Interviewer: The target is the archaeal CRISPR-associated protein Csa5: MNPENIKSISEVLAVLIAERDEYTYVDKLGYAPSRDLAIYYLREALRDLHSLIRSGSIEKRGVKELLRRIRFDRVERGLREISEIRDRKELREVTSLISSNALSLSASLIRESQEKEKGEE

The starting design is a 91-residue minibinder: MSSRFAREFLETDGNFLEDAEEAVDSDDPEFLRAMLRLAKIAYRQFKRHFRRFAKSEEDRKEFEEILKRFEEVLKELEEKLEEVKKREEER

Folding the sequences together gives this model.
């Protein structure tokens, strides 16, 4: 599994956490879902992100900057790679990494937003 | 074999904890609440990673250190959020 594709998927989830307080996908990935269920959750997260982008409701500057850099082609490649994983241990490792990276990135985004607001006061 | 993945989780959760531990000093209840919620999810996920991936005694010791940091920061965030809420109610 290409680690850059894992990173791009995690960025999708982190935007939803930081901008919408949406933890559901990260939480469900932590329960080691089946391959098909993992793809279902990630497809739903991607759909929610596109809906959020179309709404124009993104307020946090750090989230806007991250969104400009997300490689959606890498997200799609990552989903295809996940669909080809046969080994349950590898699947568990990949979904756990995606979830852990998303939590860490979202914490950084939220803290960065807080520090920016303090500096402006 | 899974030692490489254990090291990646130790780094990722360590980076998370740095952000959460810094958040303890905030007086903003919305920020504290957001970080506390993230920390609860990350803690639950880390415990699963501990069971699944910490196989050597060396890895287990490092995971135990991270686990103690999670437990402490959760307690500190909960106490700080309550303190800040009480202060705002008295104003």
């Amino acid at each position: 599994m290409n680690p850059e594709n894992i990173k791009s998927i995690s960025e999708v989830l982190a935007v939803l956490i930081a901008e919408r307080d949406e933890y559901t996908y990260v939480d469900k990935l932590g329960y080691a879902p089946s391959r098909d269920l993992a793809i279902y959750y990630l497809r739903e997260a991607l759909r929610d992100l596109h809906s959020l982008i179309r709404s124009g409701s993104i307020e946090k500057r750090g989230v806007k900057e991250l969104l400009r850099r997300i490689r959606f082609d890498r997200v799609e490649r990552g989903l295809r790679e996940i669909s080809e994983i046969r080994d349950r241990k590898e699947l568990r490792e990949v979904t756990s990494l995606i979830s852990s990276n998303a939590l860490s990135l979202s914490a950084s985004l939220i803290r960065e937003s807080q520090e920016k607001e303090k500096g402006e006061e | 074999m899974s030692s490489r993945f254990a090291r990646e989780f130790l780094e990722t959760d360590g980076n998370f904890l740095e952000d959460a531990e810094e958040a303890v000093d905030s007086d903003d209840p919305e920020f504290l609440r957001a970080m506390l919620r993230l920390a609860k999810i990350a803690y639950r996920q880390f415990k699963r990673h501990f069971r699944r991936f910490a196989k050597s005694e060396e890895d287990r010791k490092e995971f135990e250190e991270i686990l103690k940091r999670f437990e402490e920061v959760l307690k500190e965030l909960e106490e700080k959020l309550e303190e800040v809420k009480k202060r705002e109610e008295e104003r």

How does it sit?

Designer: Two binder helices lie against a mostly helical surface. The first lines the target's stretch from Glu93 to Arg111, while the second also reaches target Asp21, Tyr23 and Gly30. All structures and binding outcomes here are predictions, with nothing measured.

Interviewer: Take proline in place of Ser2, lysine in place of Glu22 and proline in place of Met35.

Designer: The model rates this far less likely to bind and finds no reliable pose. Lysine turns a salt bridge with target Arg111 into potential repulsion, and proline may distort the second helix where methionine rests on target Ala107. Neither effect is isolated.

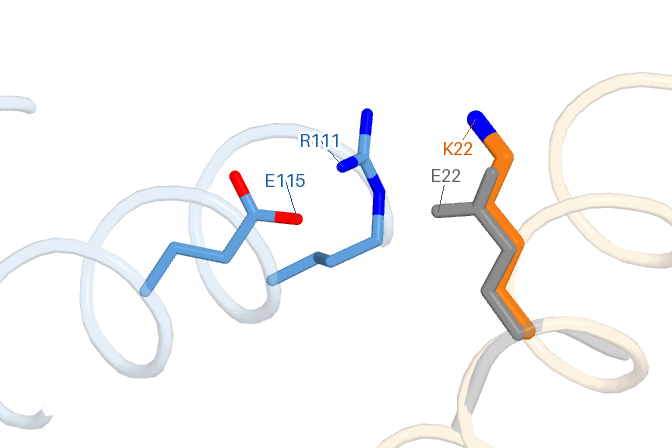
Lysine in place of Glu22, overlaid on the earlier pose near target Arg111 and Glu115, with the old side chain gray, the new orange and target residues blue. Each close-up shows one of several predicted models, with close polar atoms joined by dashes; the text follows the consensus of the predictions, so the two can differ.

Interviewer: What about asparagine in place of Asp28 and glutamine in place of Arg52?

Designer: Predicted binding is about unchanged. In the loop, asparagine only grazes target Gln114, where aspartate packs. Glutamine removes a like-charge pairing with target Arg92 and rests against it, without net benefit.

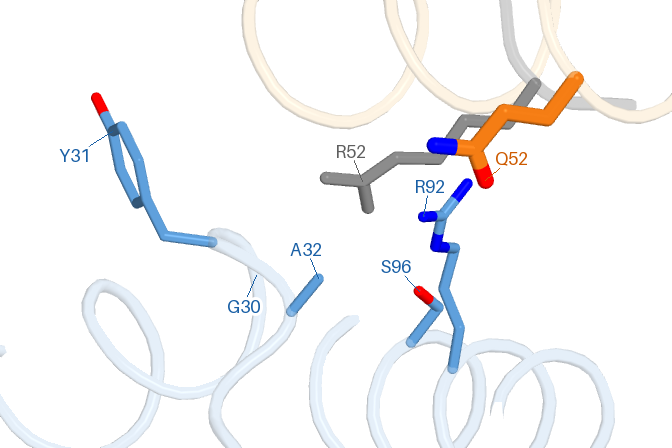
Glutamine in place of Arg52, near target Arg92 and Ser96.

Interviewer: And isoleucine in place of Phe31, with asparagine in place of Arg37?

Designer: It is about as likely to bind, by the model. On the second helix, isoleucine keeps target Gln114 but loses Ile110 and Arg111, and asparagine drops the salt bridge to target Asp21. Binder Met35 and Leu38 gain packing, perhaps compensating.

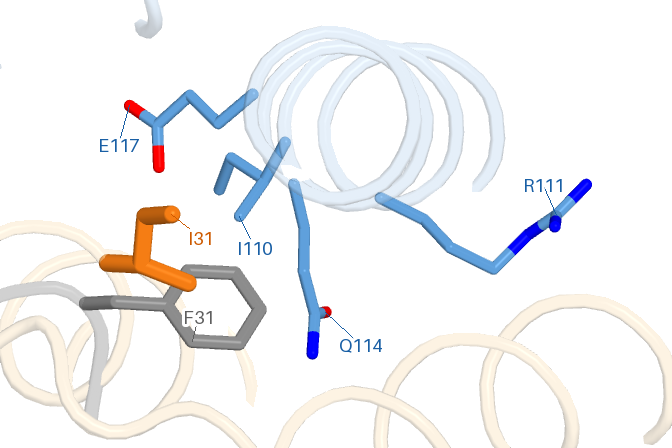
Isoleucine in place of Phe31, near target Ile110, Arg111 and Gln114.

Interviewer: Tyrosine in place of Glu8, and phenylalanine in place of Ile41?

Designer: Binding becomes less likely in the prediction. Tyrosine hydrogen-bonds to target Asn101, while binder Thr12 loses that bond. Phenylalanine trades target Leu103 for Asp27, whose charge an aromatic ring may suit poorly.

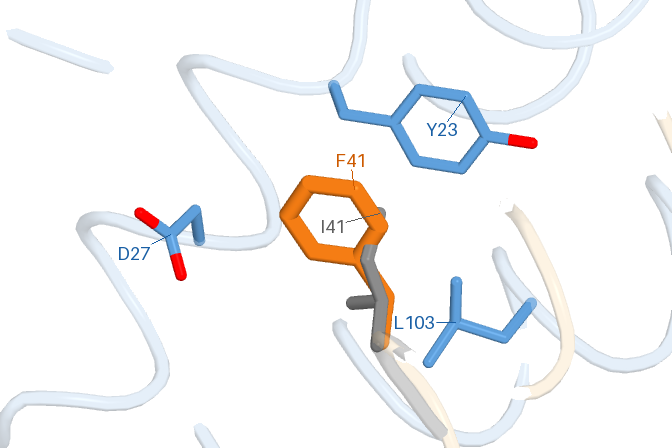
Phenylalanine in place of Ile41, near target Tyr23, Asp27 and Leu103.

Interviewer: How about tyrosine in place of Ser26 and phenylalanine in place of Gln45?

Designer: The modelled chance of binding falls sharply, and the pose is uncertain. The loop serine hardly meets the target, but Gln45 hydrogen-bonds to target Ser99. Phenylalanine cannot, and either ring might crowd its surroundings.

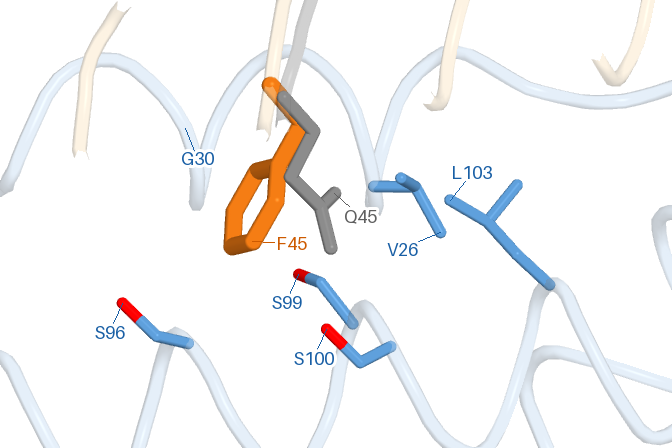
Phenylalanine in place of Gln45, near target Ser99 and Leu103.

Interviewer: Threonine in place of Arg37, plus phenylalanine in place of Leu38?

Designer: This is far less likely to bind, says the model, with no dependable pose. Leu38 fits against target Tyr23 and Ala107, where a ring may be too bulky. Arg37's salt bridge has already proved dispensable in one variant.

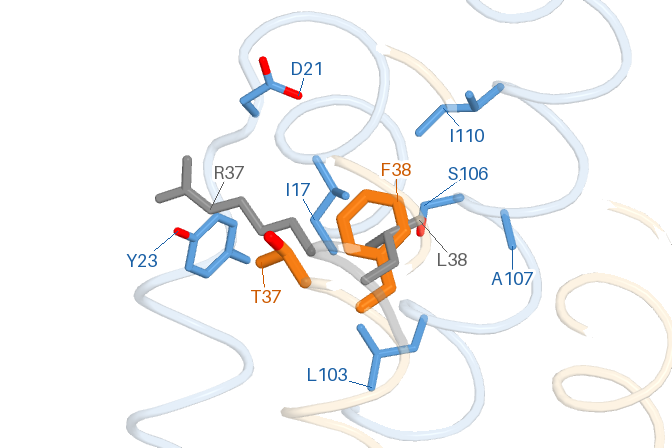
Phenylalanine in place of Leu38 and threonine in place of Arg37, near target Asp21, Tyr23 and Ala107.

Interviewer: Suppose isoleucine in place of Thr12, phenylalanine in place of Leu38 and glutamate in place of Gln45.

Designer: Again the model finds binding much less likely and cannot place the binder reliably. Thr12 and Gln45 both supply hydrogen bonds in the current lead, still the starting design. The repeated phenylalanine is suspect, though never tested alone.

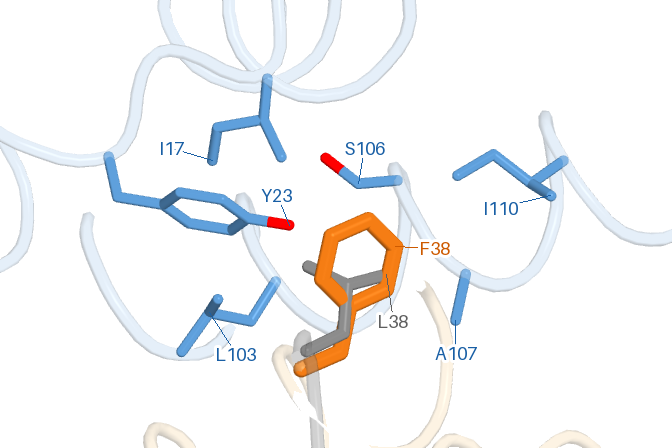
Phenylalanine in place of Leu38, near target Tyr23, Leu103 and Ala107.

Interviewer: Glycine in place of Glu8, with tyrosine in place of Arg44?

Designer: The predicted likelihood of binding drops steeply. Glycine nearly abandons target Leu97 and may loosen the first helix. Tyrosine packs on target Tyr31, which arginine only brushes, but that evidently cannot rescue the variant.

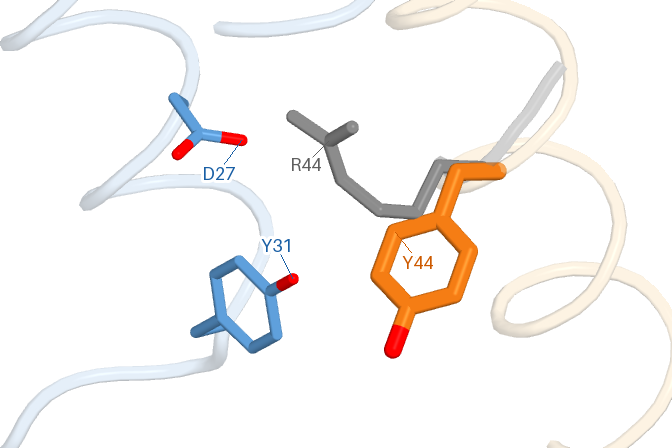
Tyrosine in place of Arg44, near target Asp27 and Tyr31.

Interviewer: Next, tyrosine in place of Phe5 and asparagine in place of Phe16.

Designer: By the model, that is less likely to bind. Tyrosine loses target Leu97. Asparagine hydrogen-bonds to the backbone of target Ser104 but loses Ala107, probably a poor exchange for a ring covering this largely nonpolar patch.

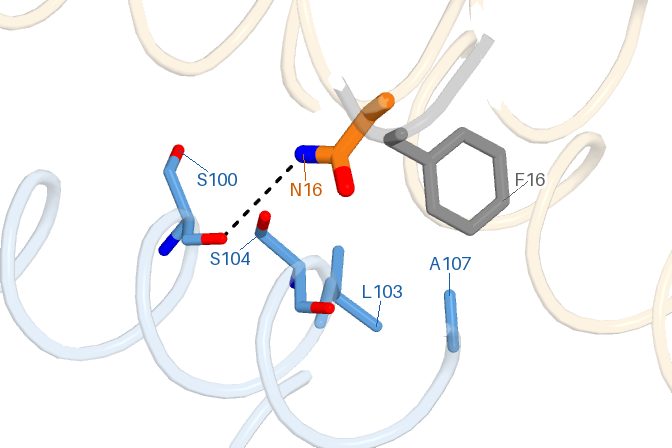
Asparagine in place of Phe16, near target Leu103, Ser104 and Ala107.

Interviewer: Methionine in place of Asp19, and tryptophan in place of Ala42?

Designer: The model makes binding far less likely. Methionine still touches target Arg111 but cannot form aspartate's salt bridge. Tryptophan reaches target Leu103 and Ser104, while binder Phe16 loses Ser104, suggesting crowding between the helices.

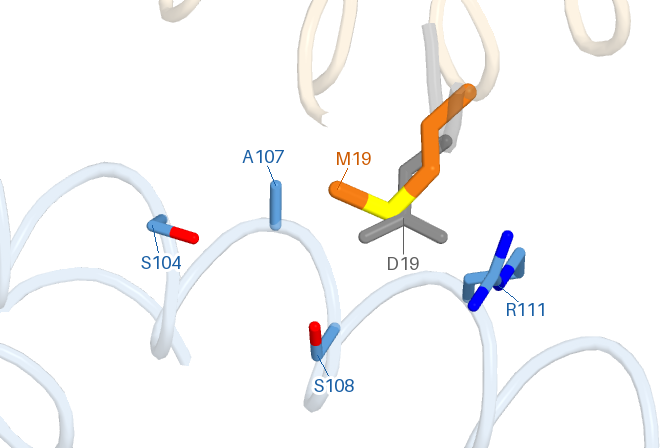
Methionine in place of Asp19, near target Ala107 and Arg111.

Interviewer: Valine in place of Phe5, with isoleucine in place of Phe31?

Designer: This variant is more likely to bind, by the model, and becomes the current lead. Valine keeps only target Glu93, and isoleucine only Gln114, while binder Met35 gains target Ile110 and Leu38 gains Ser106. Those gains also appear in the earlier, neutral isoleucine variant, so contacts don't explain the improvement.

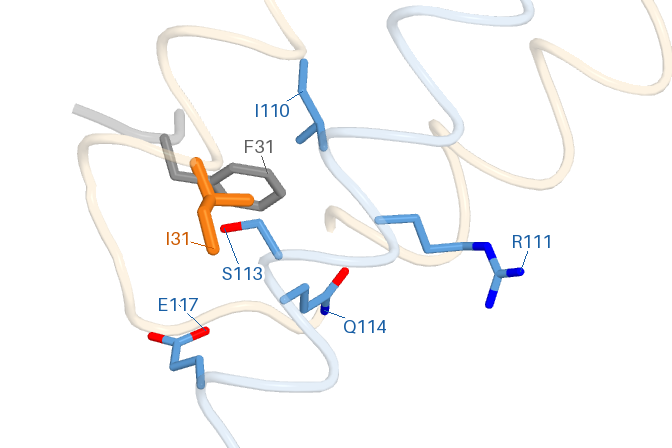
Isoleucine in place of Phe31, near target Ile110 and Gln114.

Interviewer: From there, glutamine in place of Ala34 and asparagine in place of His49?

Designer: Binding grows more likely in the model, so both carry forward. On the second helix, glutamine extends lightly toward target Ala18 and Asp21. Asparagine swaps packing on target Ser96 for a hydrogen bond to Ser100. Polar side chains may suit these spots, although binder Arg44 loses a salt bridge to target Asp27.

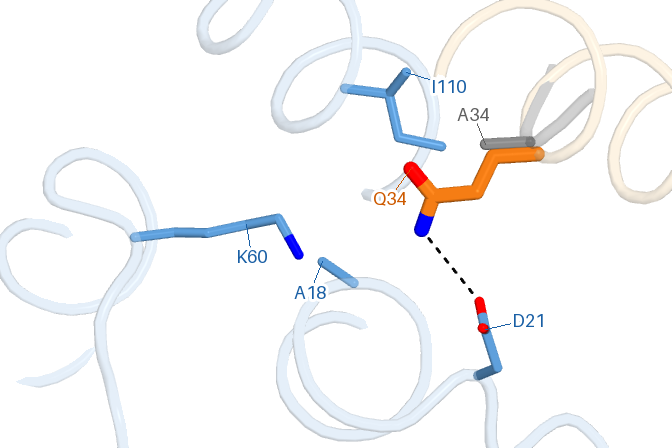
Glutamine in place of Ala34, near target Ala18, Asp21 and Ile110.

Interviewer: Threonine in place of Phe9, and glutamate in place of Arg52?

Designer: The predicted odds hold steady, and the current lead stays. Threonine loses the ring's packing on target Ser96, Leu97 and Ser100. Glutamate gives up hydrogen bonds to target Gly30 and Ser96 but forms a salt bridge with Arg92. Gains and losses may cancel.

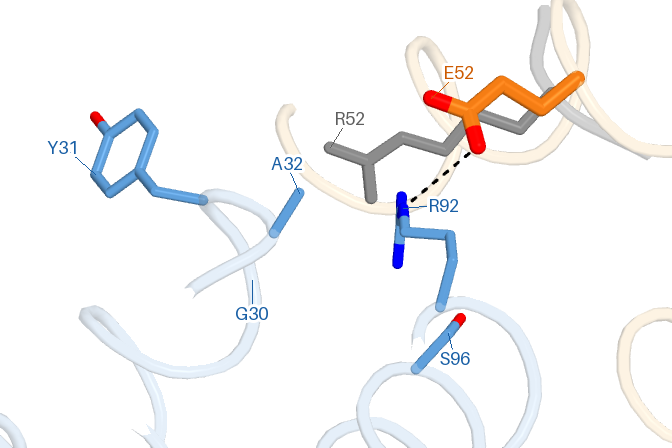
Glutamate in place of Arg52, near target Gly30, Arg92 and Ser96.

Interviewer: Glutamine in place of Asn15, with isoleucine in place of Glu22?

Designer: The model sees little difference. Position 15 still just skims target Ser104. Isoleucine keeps packing on target Arg111 and gains a backbone hydrogen bond to Gln114, so the lost salt bridge seems nonessential.

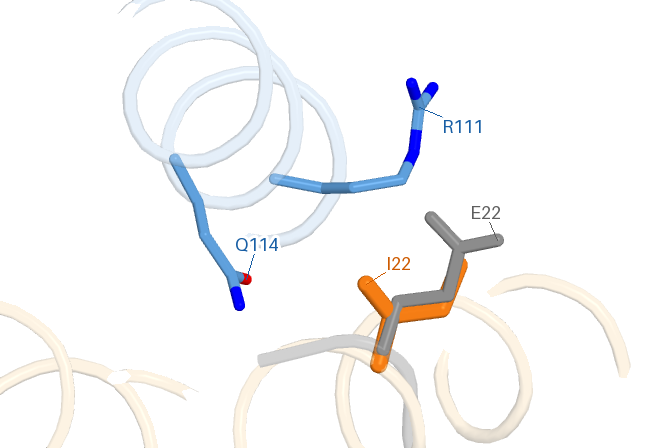
Isoleucine in place of Glu22, near target Arg111 and Gln114.

Interviewer: Asparagine in place of Ile31, and histidine in place of Arg37?

Designer: Binding is predicted to be about equally likely, so neither is kept. Asparagine still rests on target Gln114 and histidine on target Tyr23, suggesting that both positions tolerate varied chemistry.

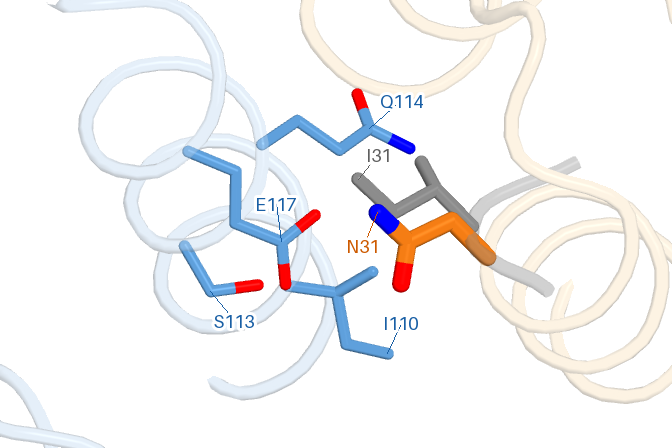
Asparagine in place of Ile31, near target Ile110 and Gln114.

Interviewer: Phenylalanine in place of Thr12, glutamate in place of Asn15 and lysine in place of Ile41?

Designer: Together they make binding more likely, by the model, and are kept. Phenylalanine covers target Ser100 and Asn101 without threonine's hydrogen bond to the latter, and glutamate remains peripheral. Lysine leaves target Leu103 for a salt bridge with Asp27, plausibly a better partner for that acid than the earlier ring. No substitution can be credited alone.

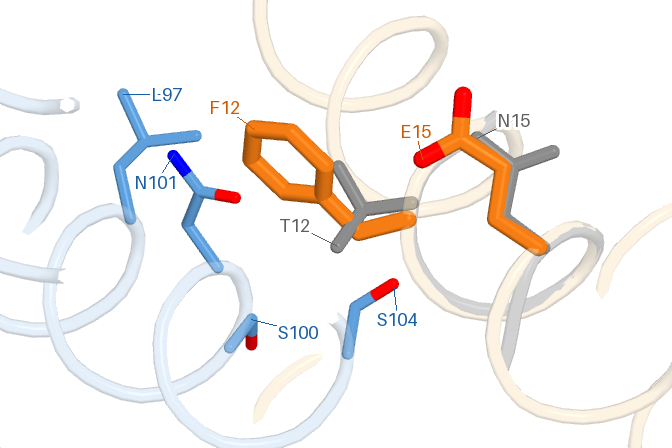
Phenylalanine in place of Thr12 and glutamate in place of Asn15, near target Ser100, Asn101 and Ser104.

Interviewer: Which design comes out best?

Designer: That last variant, with a confidently modelled interface and a far higher predicted likelihood of binding than the start: MSSRVAREFLEFDGEFLEDAEEAVDSDDPEILRQMLRLAKKAYRQFKRNFRRFAKSEEDRKEFEEILKRFEEVLKELEEKLEEVKKREEER

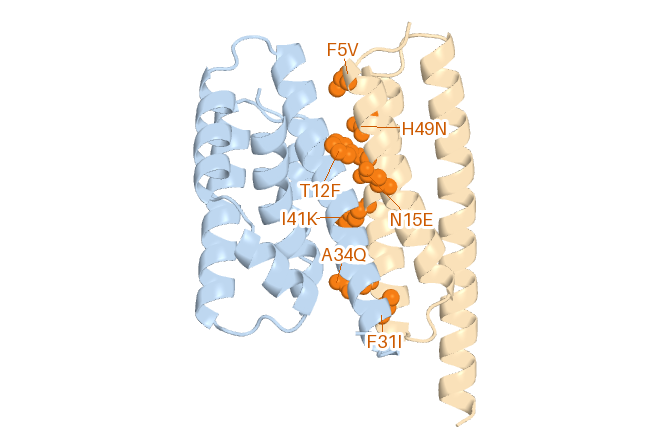
The final complex, with the target pale blue, the binder pale orange and changed side chains as orange spheres.

Interviewer: What does this target want from a binder?

Designer: The predictions favor nonpolar coverage of the target helix from Leu97 to Ile110, using binder Phe9, Phe12, Phe16, Met35 and Leu38. Around that, they favor complementary charges, binder Asp19 against target Arg111 and binder Lys41 against target Asp27, with amides at binder positions 34 and 49 for hydrogen bonds. The best design also has smaller, branched side chains at 5 and 31. Since substitutions come in groups, the warnings are tentative: avoid proline or glycine within the helices, bulky rings at 38, 42 or 45, and losing the ring at 16 or the acid at 19.